# Designing a minibinder against a bacterial FeS assembly SUF system protein

The target, a bacterial FeS assembly SUF system protein: MPERIETPPAEPLNPIQRSLFANEVAEQIRTVYDPEIPVNVYDLGLIYDIQVDEAKNVHIVMTLTSPACPVAGTLPGEVEGAARQTPGVGKVSVELTWDPPFTIDRMPEDIRMMLGLD

The starting binder, 71 residues long: QSPFFRLDRRQFSEAEIRYLRAMRPFQRARFLGGDADRAEYLRAAAEFPSERDLHELFERWRREFRAARAR

Here is the predicted structure of the unmutated complex.
Amino acid sequence: MPERIETPPAEPLNPIQRSLFANEVAEQIRTVYDPEIPVNVYDLGLIYDIQVDEAKNVHIVMTLTSPACPVAGTLPGEVEGAARQTPGVGKVSVELTWDPPFTIDRMPEDIRMMLGLD
Amino acid sequence: QSPFFRLDRRQFSEAEIRYLRAMRPFQRARFLGGDADRAEYLRAAAEFPSERDLHELFERWRREFRAARAR
């Protein structure tokens, strides 16, 4: 069998490799949709940061579109579960925050125009 | 209104256009305050079999928007 099948590296990841892995994690997070807006949570701007260490452990900082959202207790778990599907990922943790609060400035222009927030 | 929200009936169905137009005042009220026309939004959304169809509509609209800007 070819040894070129991707496995966790023997060496610690460098900053470029950590950035590339963060993109892989982001792709998994794009499968999670906001319950009130039919846009995935990554493109909507709810993911403030995806932190990847040398060993592929992942810490995600995120918010919600409304602090009073009735699904506030479930969405971070969905994001965590999606991130855990990333091949080769280590530990995954998710931090929910409202500092800074979510604002429409974090949305891409196309999403803002679609929602009438332009 | 944004010039990029002009929807071409050759690219989008009448139901899709009704939904996108109903979504705007509803979402504006959520973020900017004011009365949301929830009844109109729900009627427009009900023409779609599932939320996944709405997800796909938004993704297709985004692709068209980005393509128009790249030109």
């Amino acid at each position: 069998m070819p040894e070129r099948i991707e496995t966790p590296p023997a060496e610690p990841l460098n900053p470029i490799q950590r950035s590339l892995f963060a993109n892989e994690v982001a792709e998994q997070i794009r499968t999670v949709y906001d319950p009130e807006i039919p846009v995935n949570v990554y493109d909507l701007g709810l993911i403030y940061d995806i932190q990847v260490d040398e060993a592929k452990n992942v810490h995600i900082v995120m918010t919600l579109t409304s602090p009073a959202c009735p699904v506030a207790g479930t969405l971070p778990g969905e994001v965590e579960g999606a991130a855990r599907q990333t091949p080769g990922v280590g530990k995954v943790s998710v931090e929910l925050t409202w500092d800074p609060p979510f604002t429409i400035d974090r949305m891409p222009e196309d999403i803002r125009m679609m929602l009438g927030l332009d | 209104q944004s010039p990029f929200f002009r929807l071409d009936r050759r690219q989008f169905s009448e139901a899709e256009i009704r939904y996108l137009r109903a979504m705007r005042p509803f979402q504006r009220a959520r973020f900017l305050g004011g009365d949301a026309d929830r009844a109109e939004y729900l009627r427009a959304a009900a023409e779609f079999p599932s939320e996944r169809d709405l997800h796909e509509l938004f993704e297709r609209w985004r692709r068209e928007f980005r393509a128009a800007r790249a030109r």

The site includes the target's loop from Tyr33 to Asn40 and a hydrophobic stretch from Met113 to Leu117, bordered by acidic residues such as Glu36, Asp43 and Asp110. The binder meets it mainly with helices 2 and 4. Every structure and binding outcome here is computed rather than measured.

Each mutant carries substitutions in the binder and is compared with the reference, the best design so far.

## The Pro38 and Met114 surface

Changing histidine 55 to valine and tryptophan 61 to asparagine is predicted to be severely damaging. In the reference, His55 lies against the target's Tyr33 and Pro38, and Trp61 against its Asp110 and Met114. Smaller side chains may leave these surfaces uncovered, but the mutant has no reliable modelled placement to inspect.

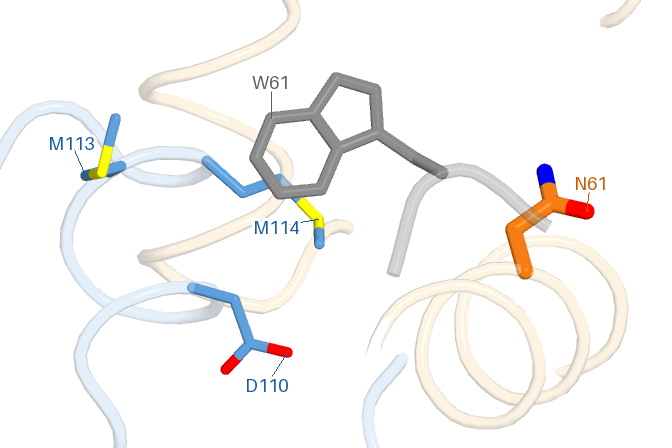
Tryptophan 61 to asparagine, overlaid on the reference pose, with the old side chain gray, the new one orange, and the target's Asp110, Met113 and Met114 blue. Dashes in these pictures mark polar contacts in a single prediction; the text counts only contacts that most of the models share.

With arginine 24 to glutamine, the modelled interaction gets stronger. Arg24 hydrogen-bonds to the target's backbone at Met113, whereas Gln24 bonds to the backbone at Met114 and rests on Met114 and Leu115. A shorter, neutral hydrogen-bonding group probably suits this hydrophobic stretch better. This mutant becomes the reference.

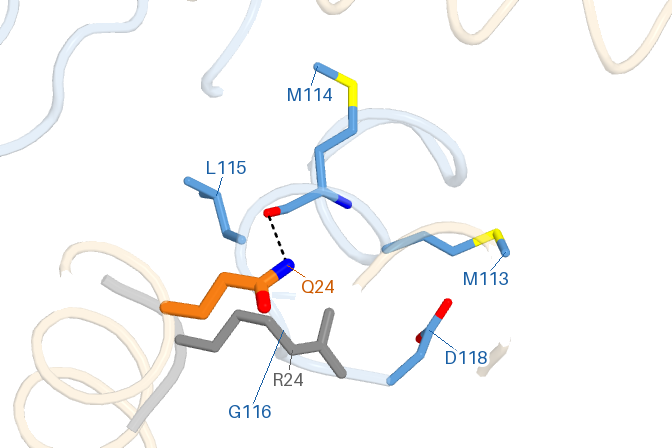
Arginine 24 to glutamine, with target residues Met113 to Gly116.

Phenylalanine 26 to arginine, with phenylalanine 65 to tryptophan, gives a far poorer predicted binder. Phe26 only grazes the target's Glu36, while Phe65 covers its Asp110, Met113 and Met114. Tryptophan may be too bulky there, though no dependable pose emerges to show it.

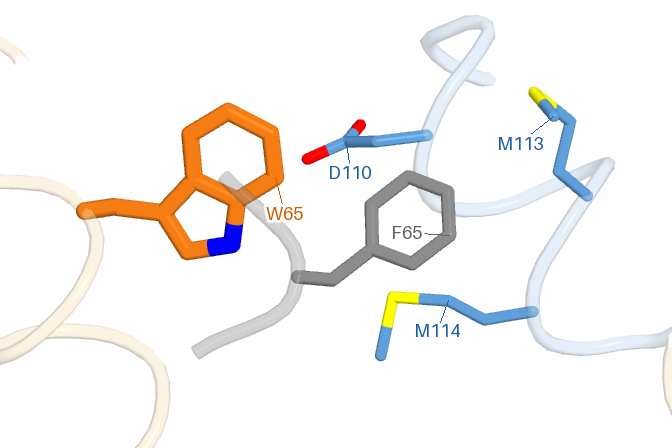
Phenylalanine 65 to tryptophan, overlaid on the reference pose beside the target's Asp110, Met113 and Met114.

## Helix 4 and the interface margins

Proline 3 to isoleucine, with glutamate 59 to tyrosine, is predicted to boost binding. Position 3, in helix 1, loosens its contact with the target's Met113. Glu59 hardly reaches the target, but Tyr59 packs against its Tyr33, Val39 and Asp43 and hydrogen-bonds to Asn40 and Asp43. Replacing a negative charge near Asp43 with a hydrogen-bonding ring is the likelier source of the gain, although it is not tested alone. Both substitutions enter the reference.

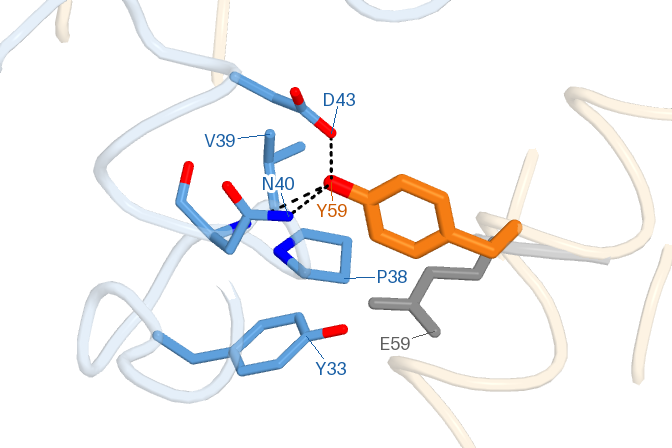
Glutamate 59 to tyrosine, with the target's Tyr33, Val39, Asn40 and Asp43.

Phenylalanine 65 to methionine is predicted to be tolerated, with little change. Methionine keeps the contact with the target's Met114 but gives up Asp110 and Met113, and the binder's Arg69 loses its salt bridge to the target's Glu109. Covering Met114 may be what matters most here. The reference keeps Phe65.

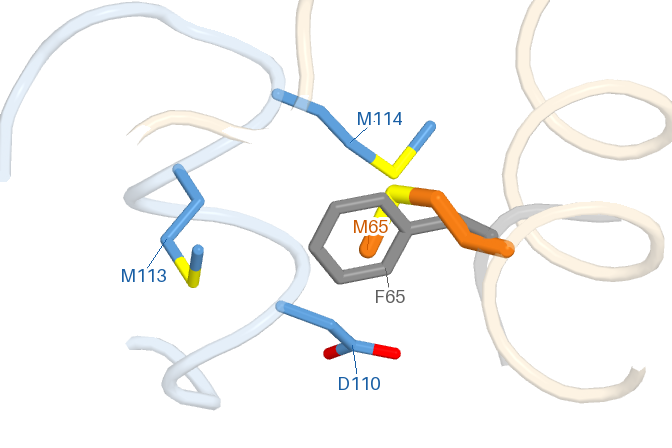
Phenylalanine 65 to methionine, with the target's Asp110, Met113 and Met114.

Leucine 7 to isoleucine is predicted to diminish binding sharply. Leu7 has no consistent contact with the target, and the mutant cannot be placed reliably, so contacts offer no explanation. Branching close to the backbone might disturb helix 1.

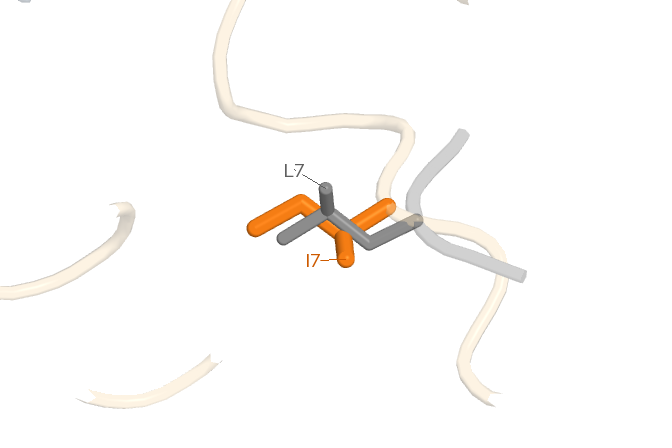
Leucine 7 to isoleucine, overlaid on the reference pose, with no target residue near enough to draw.

With isoleucine 3 to methionine and phenylalanine 58 to tyrosine, the modelled interaction gets much weaker. Met3 reaches the target's Met114. Phe58 sits among the target's Pro38, Val39, Ile111, Met114 and Leu115; Tyr58 gains a hydrogen bond to Asp43 but loses Leu115, and the binder's Tyr59 stops packing on Asp43. The hydroxyl may unsettle a hydrophobic pocket.

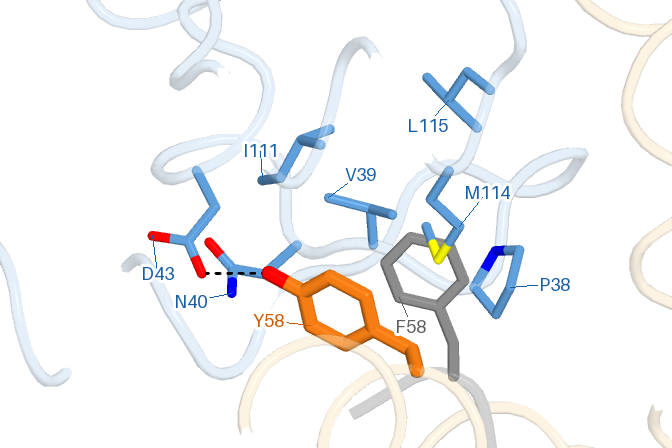
Phenylalanine 58 to tyrosine, with the target's Pro38, Val39, Asp43, Ile111, Met114 and Leu115.

The mutant combining arginine 28 to leucine and tyrosine 59 to phenylalanine is expected to be a much weaker binder. Leu28 trades a hydrogen bond to the target's Gly116 backbone for packing on Leu117. Phe59, lacking the hydroxyl, keeps none of tyrosine's steady contacts, suggesting that hydrogen bonds hold the ring in place.

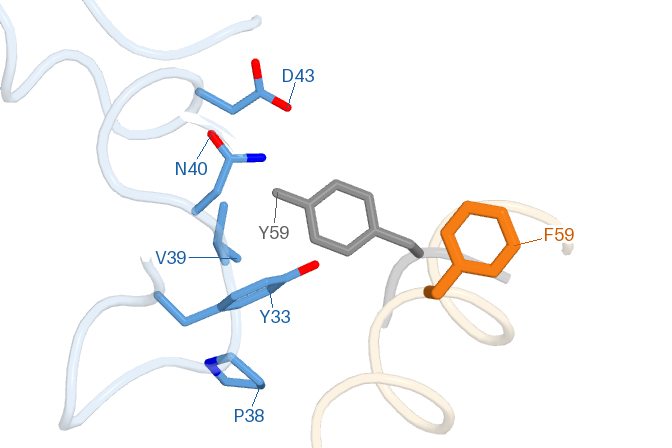
Tyrosine 59 to phenylalanine, with the target's Tyr33, Val39, Asn40 and Asp43.

Phenylalanine 26 to tyrosine, with tyrosine 59 to asparagine, is predicted to be very damaging. Tyr26 hydrogen-bonds to the target's Glu36, but the binder's Arg30 loses its salt bridge to that residue. Asn59 makes no lasting contact, probably because it is too short to reach tyrosine's partners.

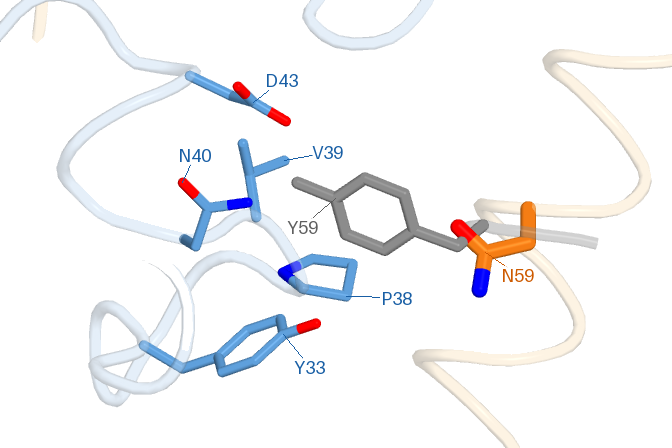
Tyrosine 59 to asparagine, with the target's Tyr33, Val39, Asn40 and Asp43.

## The Glu36 loop and the Leu117 patch

Phenylalanine 26 to glutamate, with arginine 28 to proline, greatly diminishes predicted binding. No trustworthy pose is found. Glu26 would bring negative charge near the target's Glu36, while proline would strain helix 2 and remove arginine's bond to the target's Gly116.

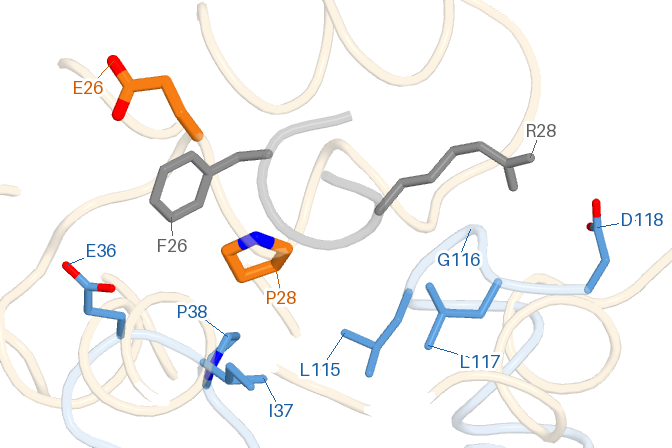
Phenylalanine 26 to glutamate and arginine 28 to proline, overlaid on the reference pose near the target's Glu36 and Gly116.

Phenylalanine 31 to tyrosine, with arginine 62 to aspartate, yields a far poorer predicted binder. Tyr31 retains phenylalanine's contacts, including the target's Phe102, Met107 and Leu117. Asp62, however, loses arginine's salt bridges to the target's Asp43 and Asp110 and sits near Asp110 with the same charge. This reversal is the more plausible cause.

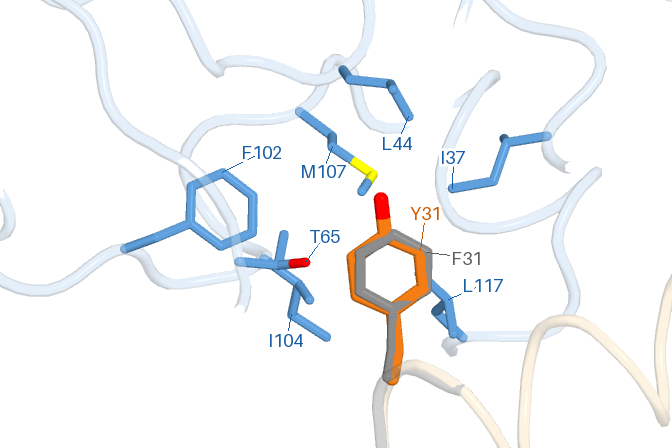
Phenylalanine 31 to tyrosine, with the target's Ile37, Phe102, Ile104, Met107 and Leu117.

The modelled interaction weakens greatly with phenylalanine 31 to histidine and arginine 38 to glutamine. The mutant's placement is uncertain. Histidine is probably too polar for the hydrophobic patch that Phe31 fills, and neutral glutamine cannot reproduce the salt bridge from Arg38, in helix 3, to the target's Glu36.

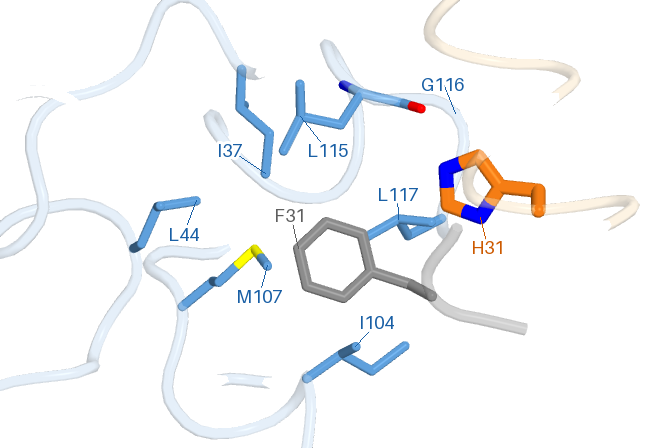
Phenylalanine 31 to histidine, overlaid on the reference pose near the target's Ile37, Ile104, Met107 and Leu117.

Arginine 38 to glutamate, with glutamate 51 to arginine, is predicted to be strongly damaging. Glu51 only brushes the target's Pro35, whereas Arg51 hydrogen-bonds to the backbone at Asp34 and Pro35. Yet the salt bridges from binder positions 38 and 30 to the target's Glu36 both disappear, which may outweigh the new bonds.

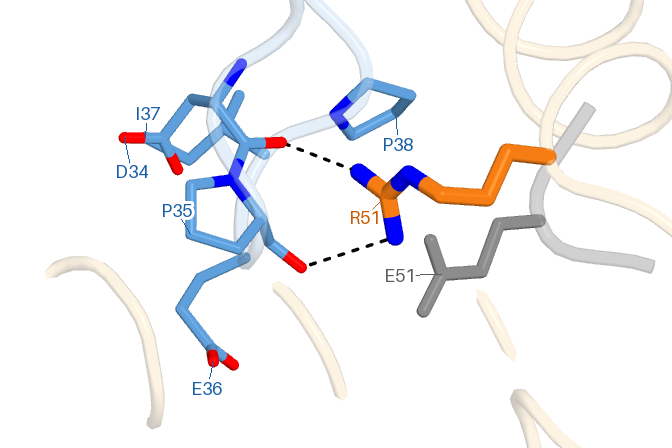
Glutamate 51 to arginine, with target residues Asp34 to Pro38.

## Contacts along helices 4 and 2

Tyrosine 59 to leucine, with phenylalanine 65 to isoleucine, is expected to make a much weaker binder. Leu59 loses tyrosine's hydrogen bonds and just skims the target's Tyr33. Ile65 retains only the target's Met114, as the tolerated methionine does, which points toward position 59 without clearing isoleucine.

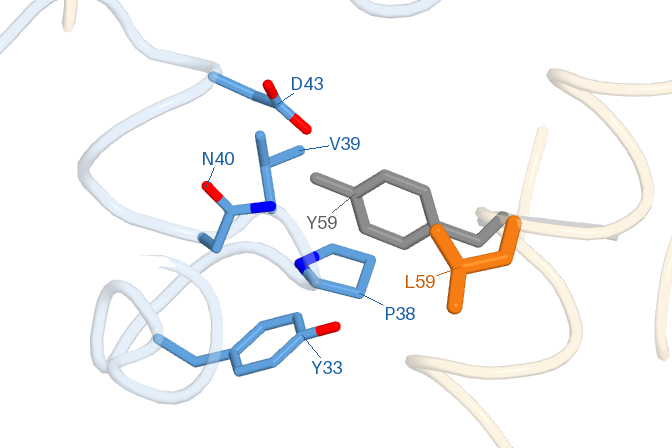
Tyrosine 59 to leucine, with the target's Tyr33, Val39, Asn40 and Asp43.

Glutamine 24 to glycine, with glutamate 51 to alanine, sharply lowers predicted binding. Ala51 gives up only a faint contact with the target's Pro35. Gly24 loses glutamine's hydrogen bonds to the target's Met113 and Met114 backbone and most of its packing, and may also loosen helix 2.

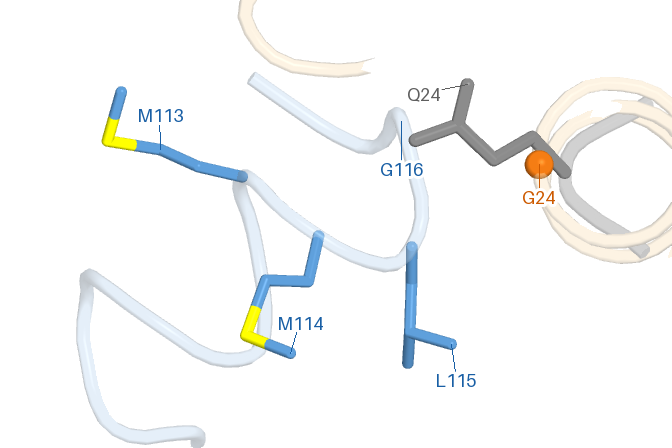
Glutamine 24 to glycine, with target residues Met113 to Gly116.

Isoleucine 3 to alanine, with glutamine 27 to alanine, is predicted to be advantageous. Ala3 leaves the target alone. Ala27 keeps its contact with the target's Leu115 but loses Ile37 and a hydrogen bond to the Glu36 backbone. Nearby contacts rearrange: the binder's Phe26, Arg28 and Phe31 gain the target's Ile37, Leu117 and Leu44, respectively, although Arg30 and Phe31 lose Ile37. A smaller residue may let helix 2 settle more favorably. Both alanines are carried forward.

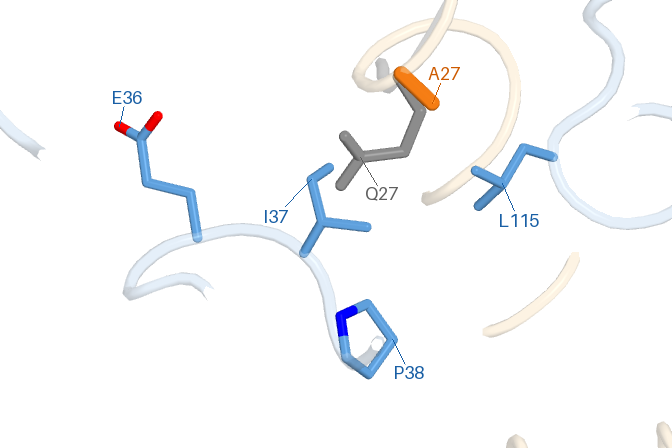
Glutamine 27 to alanine, with the target's Glu36, Ile37, Pro38 and Leu115.

Alanine 27 to glutamine, with histidine 55 to arginine, gives a poorer predicted binder. Gln27 regains the target's Ile37 without its earlier hydrogen bond, and Arg55 touches the target's Tyr33 and Pro38 as histidine does. The result fits a preference for alanine at 27, but the contacts do not explain it and either substitution could be responsible.

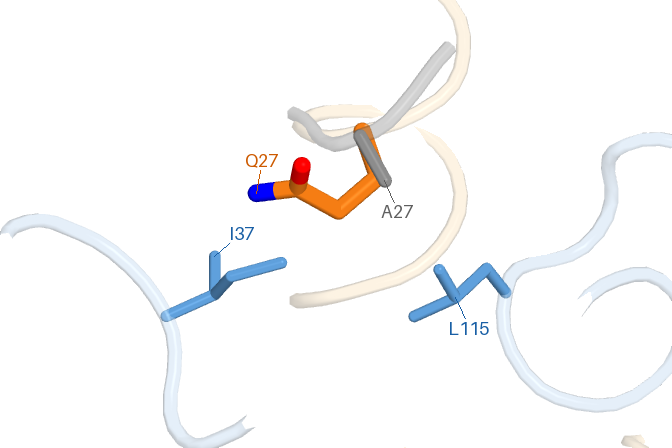
Alanine 27 to glutamine, with the target's Ile37 and Leu115.

## What the target favors

The best design carries Ala3, Gln24, Ala27 and Tyr59, has a confidently modelled interface, and is a far better predicted binder than the starting design.

Its sequence: QSAFFRLDRRQFSEAEIRYLRAMQPFARARFLGGDADRAEYLRAAAEFPSERDLHELFYRWRREFRAARAR

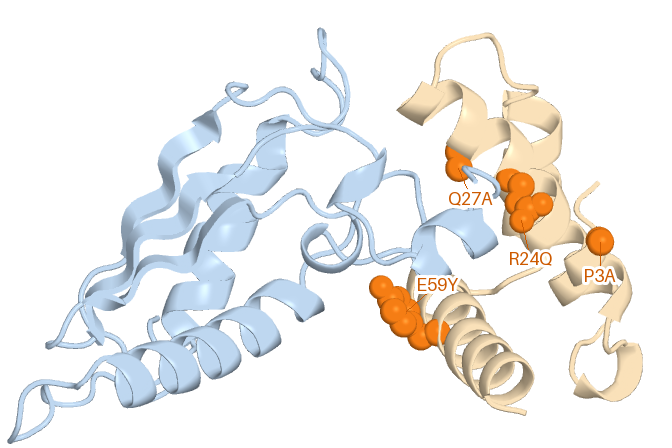
The final complex, with the target pale blue, the binder pale orange and the side chains that differ from the start as orange spheres.

The predictions favor a hydrophobic core in which the binder's Phe31 meets the target's Phe102, Met107 and Leu117, and its Phe58 meets Pro38, Val39 and Leu115. The binder's Trp61 and either phenylalanine or methionine at 65 cover the target's Met114.

Around this core, they favor glutamine at binder position 24 and arginine at 28 for bonding to the target's backbone, a small residue at 27, and tyrosine at 59 for reaching the target's Asn40 and Asp43. Positive charge suits the acidic rim: the binder's Arg30 and Arg38 pair with the target's Glu36, and its Arg62 with Asp43 and Asp110.

The predictions disfavor isoleucine at binder position 7. They also argue against acidic residues facing the rim, polar replacements in the core, glycine or proline in helix 2, and loss of Tyr59, although these warnings come from paired substitutions and are less certain individually.